# Side chains at the binding face of a Paenibacillus FeS cluster biogenesis protein

This site mixes nonpolar side chains with charged groups and exposed backbone, so a binder must cover a greasy surface without stranding polar atoms away from water. The target is an FeS cluster biogenesis domain-containing protein from Paenibacillus, and the binder is an 87-residue minibinder. All structures and reported effects on binding come from computation, not experiment.

Target sequence: MQITMTDGAVEQIKNKLPAGDGELKLAFDTEDCGCAVTGVPTLWITDRPNKQDVRAEGTPIPVWYDKHHELYFEDRMTLDYEPSRGDFVLKSRGQIYNAKMRLVDKRQQH

Starting binder sequence: SPERRELLDFLEETKVKLEELIEKGEDVNDYLYKVIDILDEIEKKYGDPTFQRMVRIVRILIRRIVKRNYDEEDIIVYIQMIIEIVQ

Computed backbone of the complex, before any changes:
Amino acid sequence: MQITMTDGAVEQIKNKLPAGDGELKLAFDTEDCGCAVTGVPTLWITDRPNKQDVRAEGTPIPVWYDKHHELYFEDRMTLDYEPSRGDFVLKSRGQIYNAKMRLVDKRQQH
Amino acid sequence: SPERRELLDFLEETKVKLEELIEKGEDVNDYLYKVIDILDEIEKKYGDPTFQRMVRIVRILIRRIVKRNYDEEDIIVYIQMIIEIVQ
């Protein structure tokens, strides 16, 4: 799974995740949708990758995702940042997966 | 809902058939194409737009399984994930 990060997205991630402070994960949250067939992608800061996590290709900052969540995503996506709203945007050539994506720090949750 | 139960029953049957084909070492892709065709028929059978959207998404996910040529063990996991979405 290949993700292209725009310069704005890279800069915003670096501001919130200095090198060595944690790992970036593209998560897929199905619980907020209730009976929805597909969930909502989110960006998480985690302590370490899980056993089933794999690295996305083409990212200047490492991005992890659960191997099986690959089913929910297209092969090639863009992670962008919209500074006027303060939102990350995950999109492909053909669709927007999430236009209001936040970076959530999960390192203090058990 | 009878339409949702029909979809779930079909997906459970699909999982069982895939397990049988994998155990026999037979090609699962030919069967998955038939599954995609049957999902198209299920979508057309009912007029509920919410259900039709659900079936359409299930068909997209199964088409991805075929296109990406996943390992057979992963295919069963993915079918189970699809079943859980529909539940």

Helices 3 and 4 of the binder face the target's Val37 loop and its Lys67 to Asp75 segment, which includes a short helix. Each trial makes swaps in the parent sequence, meaning the best binder so far.

## Around the target's Leu71

Trial 1 makes R64N, M81L and I82F. Binder Arg64 hydrogen-bonds to the backbone of target Leu71 and Tyr72, binder Met81 rests on target His68 and Tyr72, and binder Ile82 meets target Leu71. The set is predicted to impair binding severely, and no reliable complex emerges. Asparagine may be too short to reach that backbone, although the other swaps could contribute.

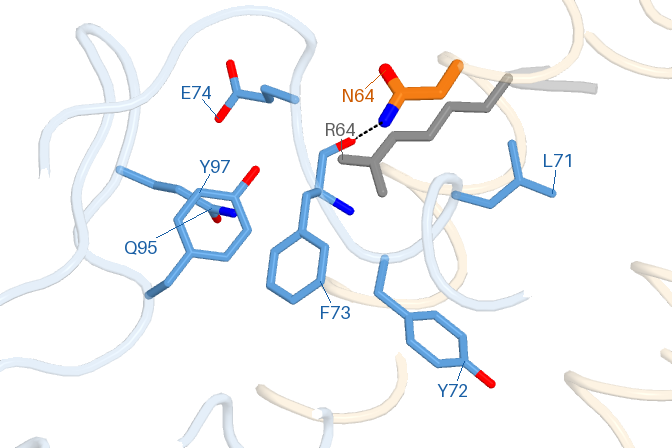
R64N near target Leu71 and Tyr72, with the old side chain gray, the new one orange and target residues blue. In every panel, a dashed line is a polar contact in that particular model; only those that persist from model to model count as bonds in the text.

Trial 2 combines R68M, D74V and M81Q. Binder Arg68 bonds to the backbone of target Glu70 and Phe73 and forms a salt bridge with target Asp75. Binder Asp74 pairs with target Lys67 and His68, beside the contact made by binder Met81. The computed effect on binding is strongly negative, leaving the pose uncertain. Methionine and valine carry no charge, so neither can preserve the salt bridges.

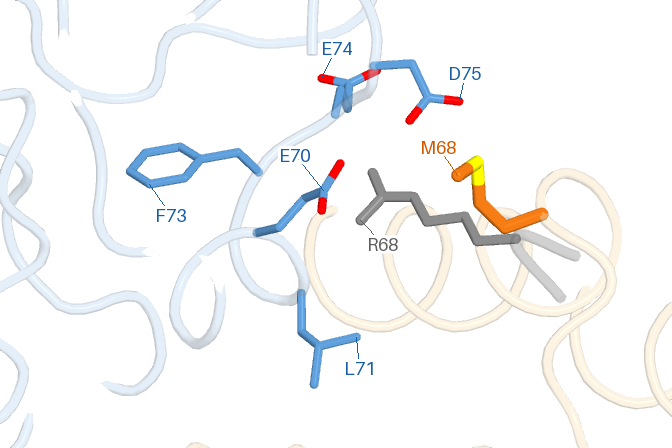
R68M near target Glu70, Phe73 and Asp75.

Trial 3 introduces R4E, L61I and Y70H. Binder Arg4 has no lasting contact, binder Leu61 lies against target Leu71, and binder Tyr70 grazes target Glu70 and Leu71. Against the parent sequence, this variant likely loses heavily on predicted binding. With no dependable pose the cause is unclear, but isoleucine branches nearer the backbone than leucine and may fit poorly.

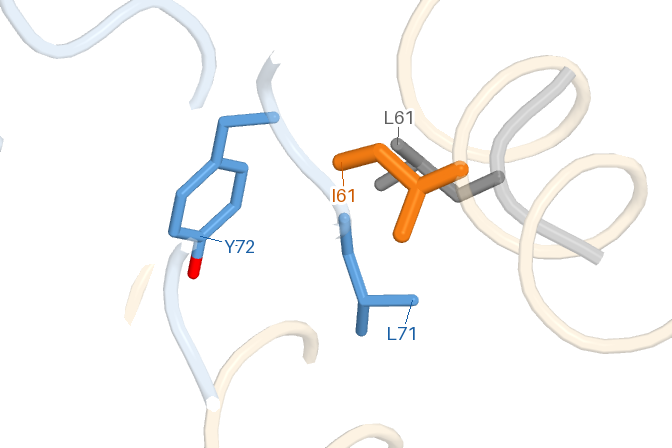
L61I near target Leu71 and Tyr72.

Trial 4 applies R64L, R68Q and Y70R, replacing both backbone-binding arginines and the lightly touching tyrosine. In this variant, the binder's modelled hold is far weaker, and its placement is unresolved. Leucine offers no side-chain hydrogen bond, glutamine has no charge for target Asp75, and the new arginine apparently does not compensate.

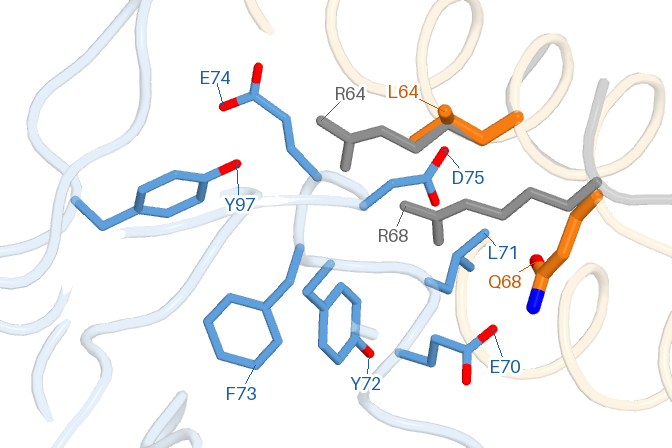
R64L and R68Q, overlaid on the parent pose, near target Leu71, Tyr72 and Asp75.

## The His68 and Val37 flanks of the target

Trial 5 makes I22F, I60M and M81Q. Of the old residues, only binder Met81 steadily touches the target, at His68 and Tyr72. The swaps leave predicted binding about where it was and are not kept. Binder Gln81 hydrogen-bonds to target Tyr72 and the backbone of target His68, while binder Arg64 loses its bond to the target's Tyr72 backbone. The gains and losses may cancel.

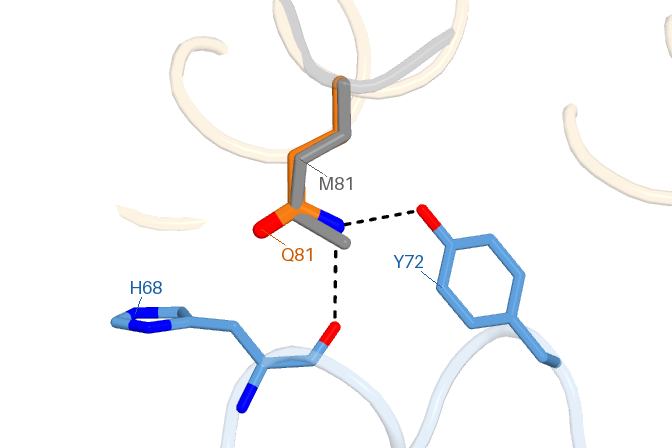
M81Q near target His68 and Tyr72.

Trial 6 combines R64S, R68A and V77P, affecting the two arginines and binder Val77, which leans on target His68. The effect on modelled binding is sharply negative, with no credible pose. Serine and alanine probably cannot span the gap to the target, and proline may distort helix 4.

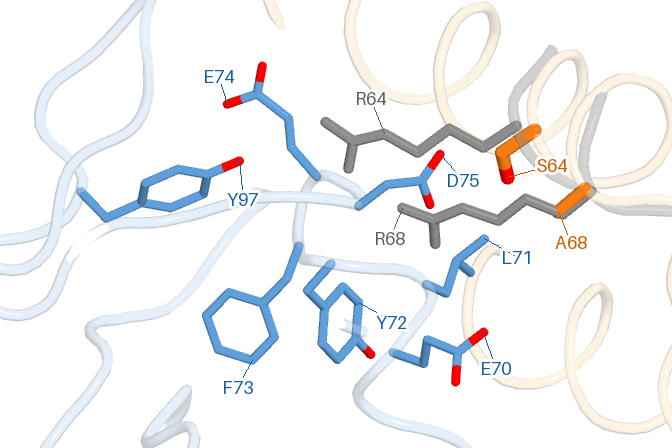
R64S and R68A, overlaid on the parent pose, near target Glu70, Leu71 and Asp75.

Trial 7 introduces R64Y, Y78W and I82V. All three old residues touch target Leu71, and binder Tyr78 also covers target His68. Compared with the parent sequence, the variant is expected to lose badly on binding, and it finds no settled position. Rigid rings may be hard to accommodate here, while valine supplies less nonpolar surface.

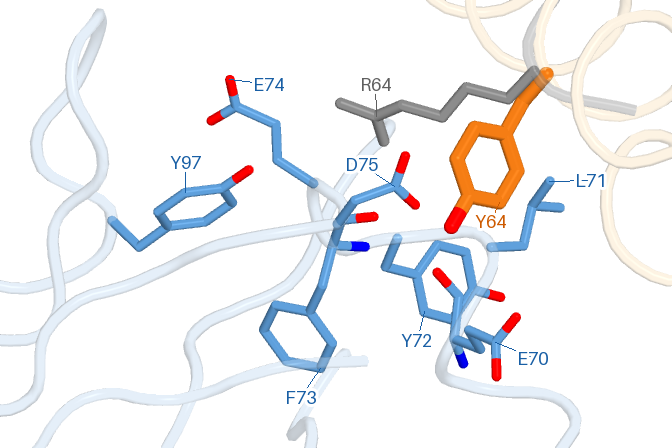
R64Y, overlaid on the parent pose, near target Leu71 and Tyr72.

Trial 8 applies R4Y, I57S and I82Y. Binder Arg4 makes no steady contact, binder Ile57 sits on target Val37 and Thr38, and binder Ile82 on target Leu71. The binder's predicted grip is much weaker, and the complex is poorly defined. Serine could leave target Val37 uncovered, and tyrosine may push a hydroxyl into nonpolar surroundings.

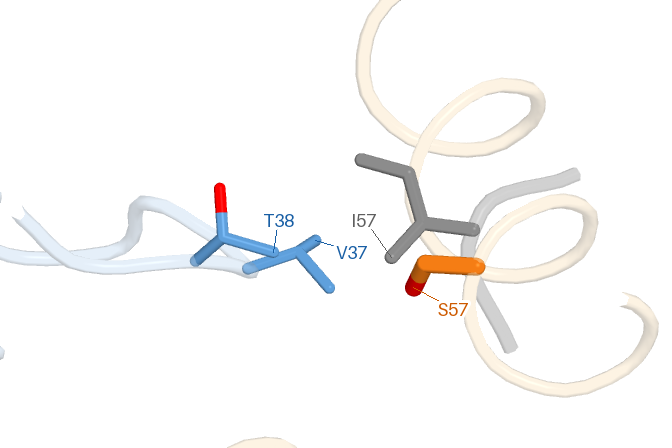
I57S, overlaid on the parent pose, near target Val37 and Thr38.

## The polar rim and adjoining packing

Trial 9 makes R4A, I57A and R68K, changing the noncontacting binder Arg4, the isoleucine over target Val37 and the arginine paired with target Asp75. These swaps are predicted to damage binding greatly and yield no trustworthy pose. Lysine keeps the charge but lacks arginine's broad hydrogen-bonding head. Lost packing at binder position 57 is an equally plausible cause.

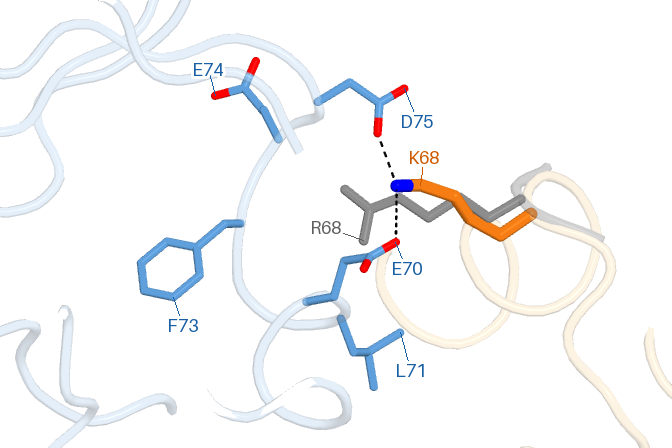
R68K near target Glu70, Phe73 and Asp75.

Trial 10 combines L61V, I65V and R68H. Binder Leu61 and Ile65 both press on target Leu71, next to the polar network of binder Arg68. The computed effect on binding is very unfavorable, and the docking is uncertain. Every replacement shortens the reach, which probably loosens both packing and hydrogen bonding.

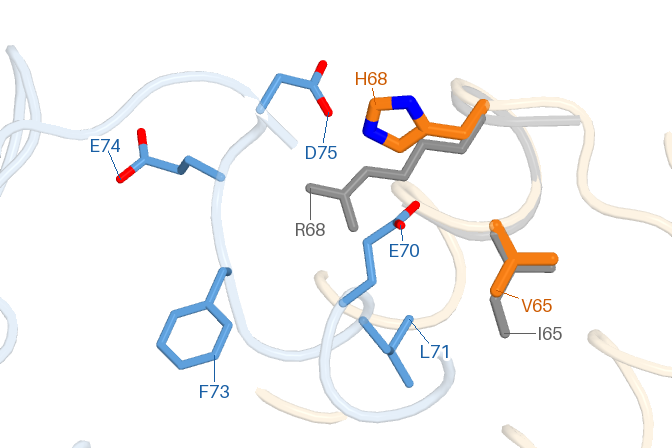
R68H and I65V, overlaid on the parent pose, near target Glu70, Leu71 and Asp75.

Trial 11 introduces R64M, Y78R and I82L, again at three positions touching target Leu71. Against the parent sequence, predicted binding likely falls far short, with no convincing arrangement. Methionine mimics arginine's stalk without its hydrogen bonds, and arginine at binder position 78 may put a charge where a ring fits better.

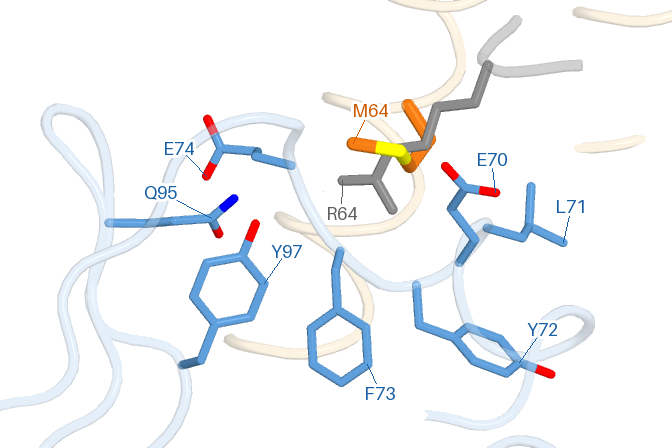
R64M near target Leu71 and Tyr72.

Trial 12 applies R68M, D74S and V77A. The old residues meet target Asp75, Lys67 and His68, among others. In this variant the modelled hold is far weaker, and no firm pose results. As in trial 2, the binder gives up its salt bridges, suggesting that the rim benefits from complementary charge.

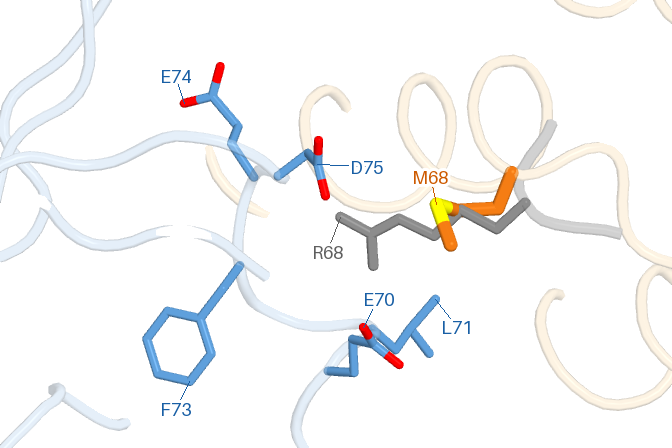
R68M beside target Glu70, Phe73 and Asp75.

## The surface spanning target Val37, Leu71 and Tyr72

Trial 13 makes I65M, M81Q and I82F. Binder Ile65 and Ile82 touch target Leu71, while binder Met81 lies on target His68 and Tyr72. Together the swaps are predicted to improve binding greatly, and this variant becomes the parent sequence.

Binder Met65 stays on target Leu71, and binder Phe82 covers both target Leu71 and Tyr72. Binder Gln81 repeats its bonds from trial 5 and also packs against target Tyr72. Elsewhere, binder Val58 reaches target Val37, binder Tyr70 settles on target Leu71, and binder Tyr78 bonds to the backbone of target Lys67, although binder Arg64 again releases the target's Tyr72 backbone. Fuller packing probably complements the new polar contacts. No swap earns sole credit, and I82F also appeared in trial 1, with different partners and the opposite result.

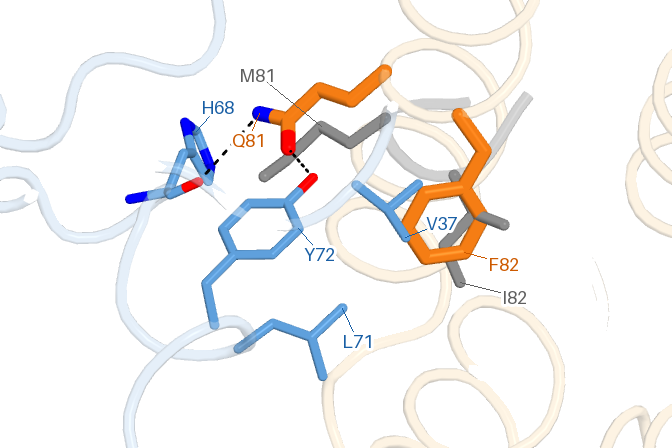
M81Q and I82F near target Val37, His68, Leu71 and Tyr72.

Trial 14 combines F10L, I57Y and I85M. Binder Phe10 has no regular contact, binder Ile57 touches target Val37, and binder Ile85 touches target Thr30 and Val37. The predicted effect on binding is neutral, so the parent sequence stays. Binder Tyr57 adds target Thr38, binder Met85 adds target Tyr72, and binder Phe82 reaches target Val37. These extra contacts do not explain the tie.

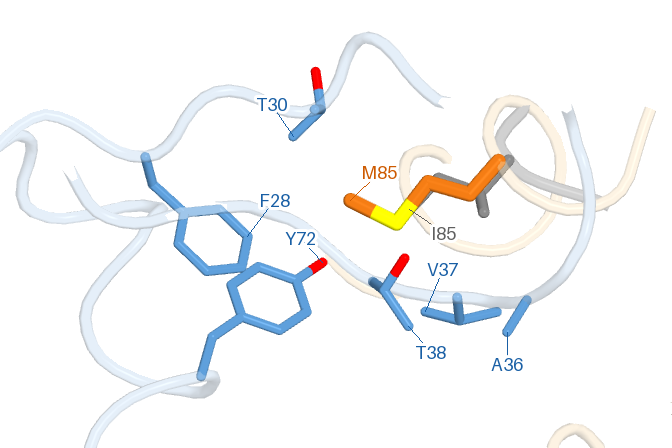
I85M near target Thr30, Val37 and Tyr72.

Trial 15 introduces L61Q, R64S and M65K. All three old residues pack against target Leu71, with binder Leu61 also meeting target Tyr72 and binder Arg64 bonding to the target backbone. Against the parent sequence, this variant likely loses by a wide margin on computed binding and has no reliable pose. Polar replacements presumably dismantle the nonpolar cover around target Leu71.

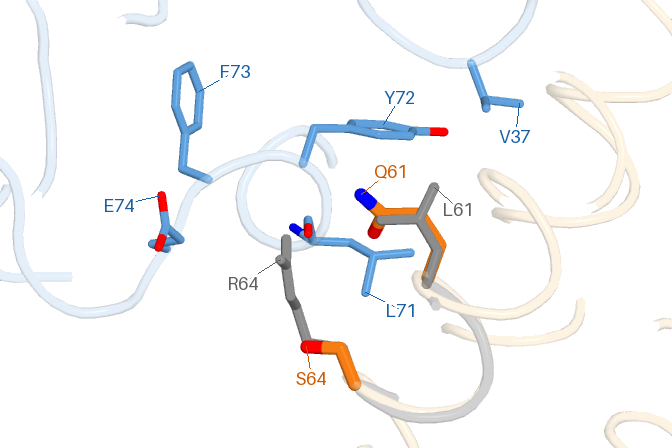
L61Q and R64S, overlaid on the parent pose, near target Leu71 and Tyr72.

Trial 16 applies V58Y, Y78L and V86I. Binder Val58 contacts target Val37, and binder Val86 has no steady partner. Binder Tyr78 bonds to the backbone of target Lys67 and Leu71 while covering target His68, Leu71 and Tyr72. The binder's expected hold is far weaker, and its position is undetermined. Leucine loses both ring and hydroxyl, and tyrosine at binder position 58 may crowd the target loop.

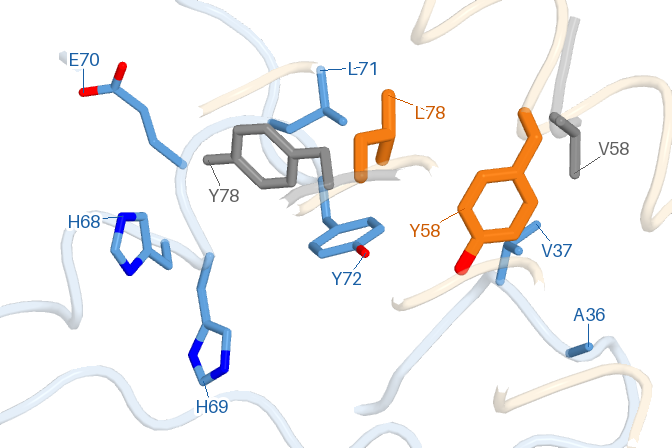
Y78L and V58Y, overlaid on the parent pose, near target Val37, His68 and Leu71.

Trial 17 makes Y33R, K44R and I85M. Binder Tyr33 and Lys44, in helix 2, lack steady target contacts, while binder Ile85 rests on target Thr30 and Val37. The set improves predicted binding and is carried forward. Binder Met85 keeps target Val37 and trades target Thr30 for Tyr72, and binder Phe82 gains target Val37. Neither new arginine makes a lasting contact. Similar packing appeared in the tie of trial 14, so I85M alone cannot be credited, and an indirect contribution from helix 2 is possible.

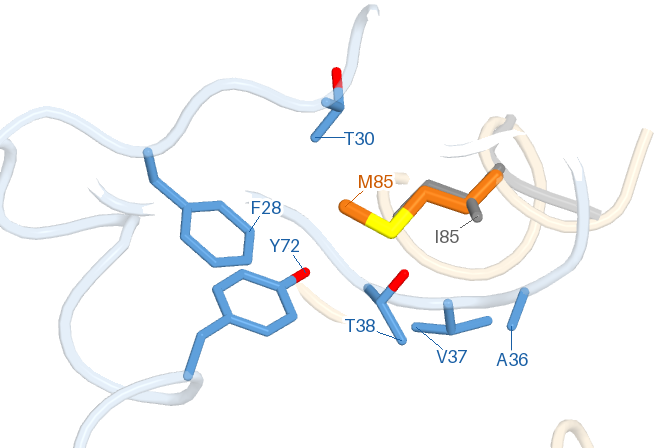
I85M beside target Thr30, Val37 and Tyr72.

Trial 18 combines V58L, M65F and Y78W. Binder Val58 meets target Val37 and binder Met65 meets target Leu71. Binder Tyr78 now bonds to the backbone of target Lys67, Glu70 and Leu71 as well as packing there. The effect on predicted binding is negative, and the swaps are dropped. Binder Leu58 retains its contact, but binder Phe65 only brushes target Leu71. Binder Trp78 keeps the packing and bonds to the target's His68 backbone instead. Binder Tyr70 shifts from target Leu71 to Glu70, and binder Asp74 loses its bond to target His68. The bulkier rings probably unsettle a close fit.

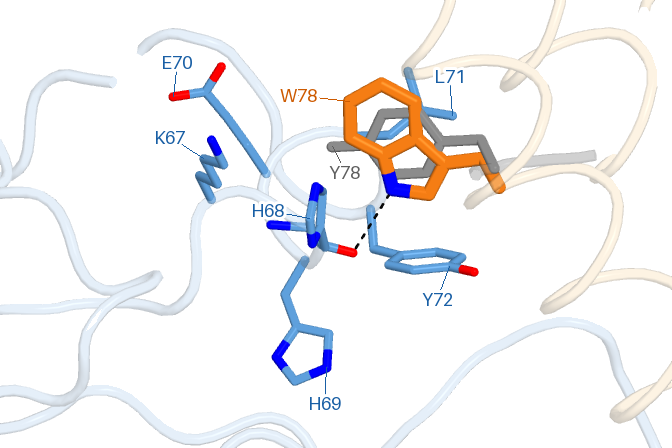
Y78W near target Lys67, His68, Glu70 and Leu71.

## The interface as a whole

The best design comes from trial 17 and carries Y33R, K44R, I65M, M81Q, I82F and I85M. It has a confidently modelled interface and far better predicted binding than the start.

Final binder sequence: SPERRELLDFLEETKVKLEELIEKGEDVNDYLRKVIDILDEIERKYGDPTFQRMVRIVRILIRRMVKRNYDEEDIIVYIQQFIEMVQ

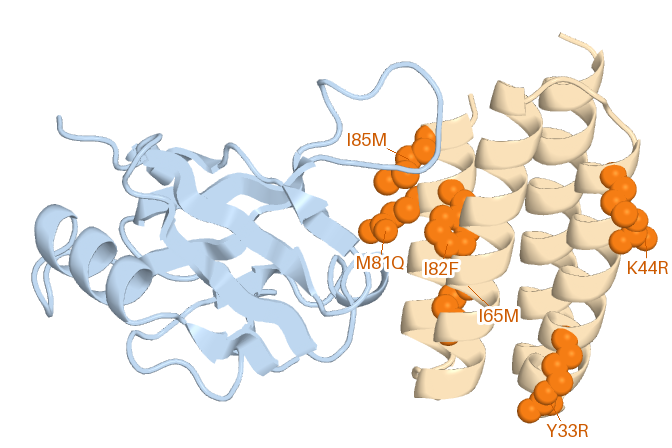
The final complex, with the target pale blue, the binder pale orange and side chains that differ from the start shown as orange spheres.

The predictions favor a continuous nonpolar surface over target Val37, Leu71 and Tyr72. The binder supplies it with Leu61, flexible Met65, aromatic Phe82 and Met85, while its Ile57 and Val58 cover the Val37 loop of the target.

Around that surface, they favor side chains that reach the target backbone: binder Arg64, Arg68, Tyr78 and Gln81. Binder Arg68 also pairs with target Asp75, and binder Asp74 bonds to target His68. Every variant replacing binder Leu61, Arg64, Arg68, Asp74 or Tyr78 fares worse, though always with other swaps present.

The models therefore argue against removing those polar groups, shrinking or adding charge to the packing around target Leu71, and enlarging binder positions 58, 65 and 78 together. They favor combinations that fill the nonpolar center while keeping its polar border satisfied.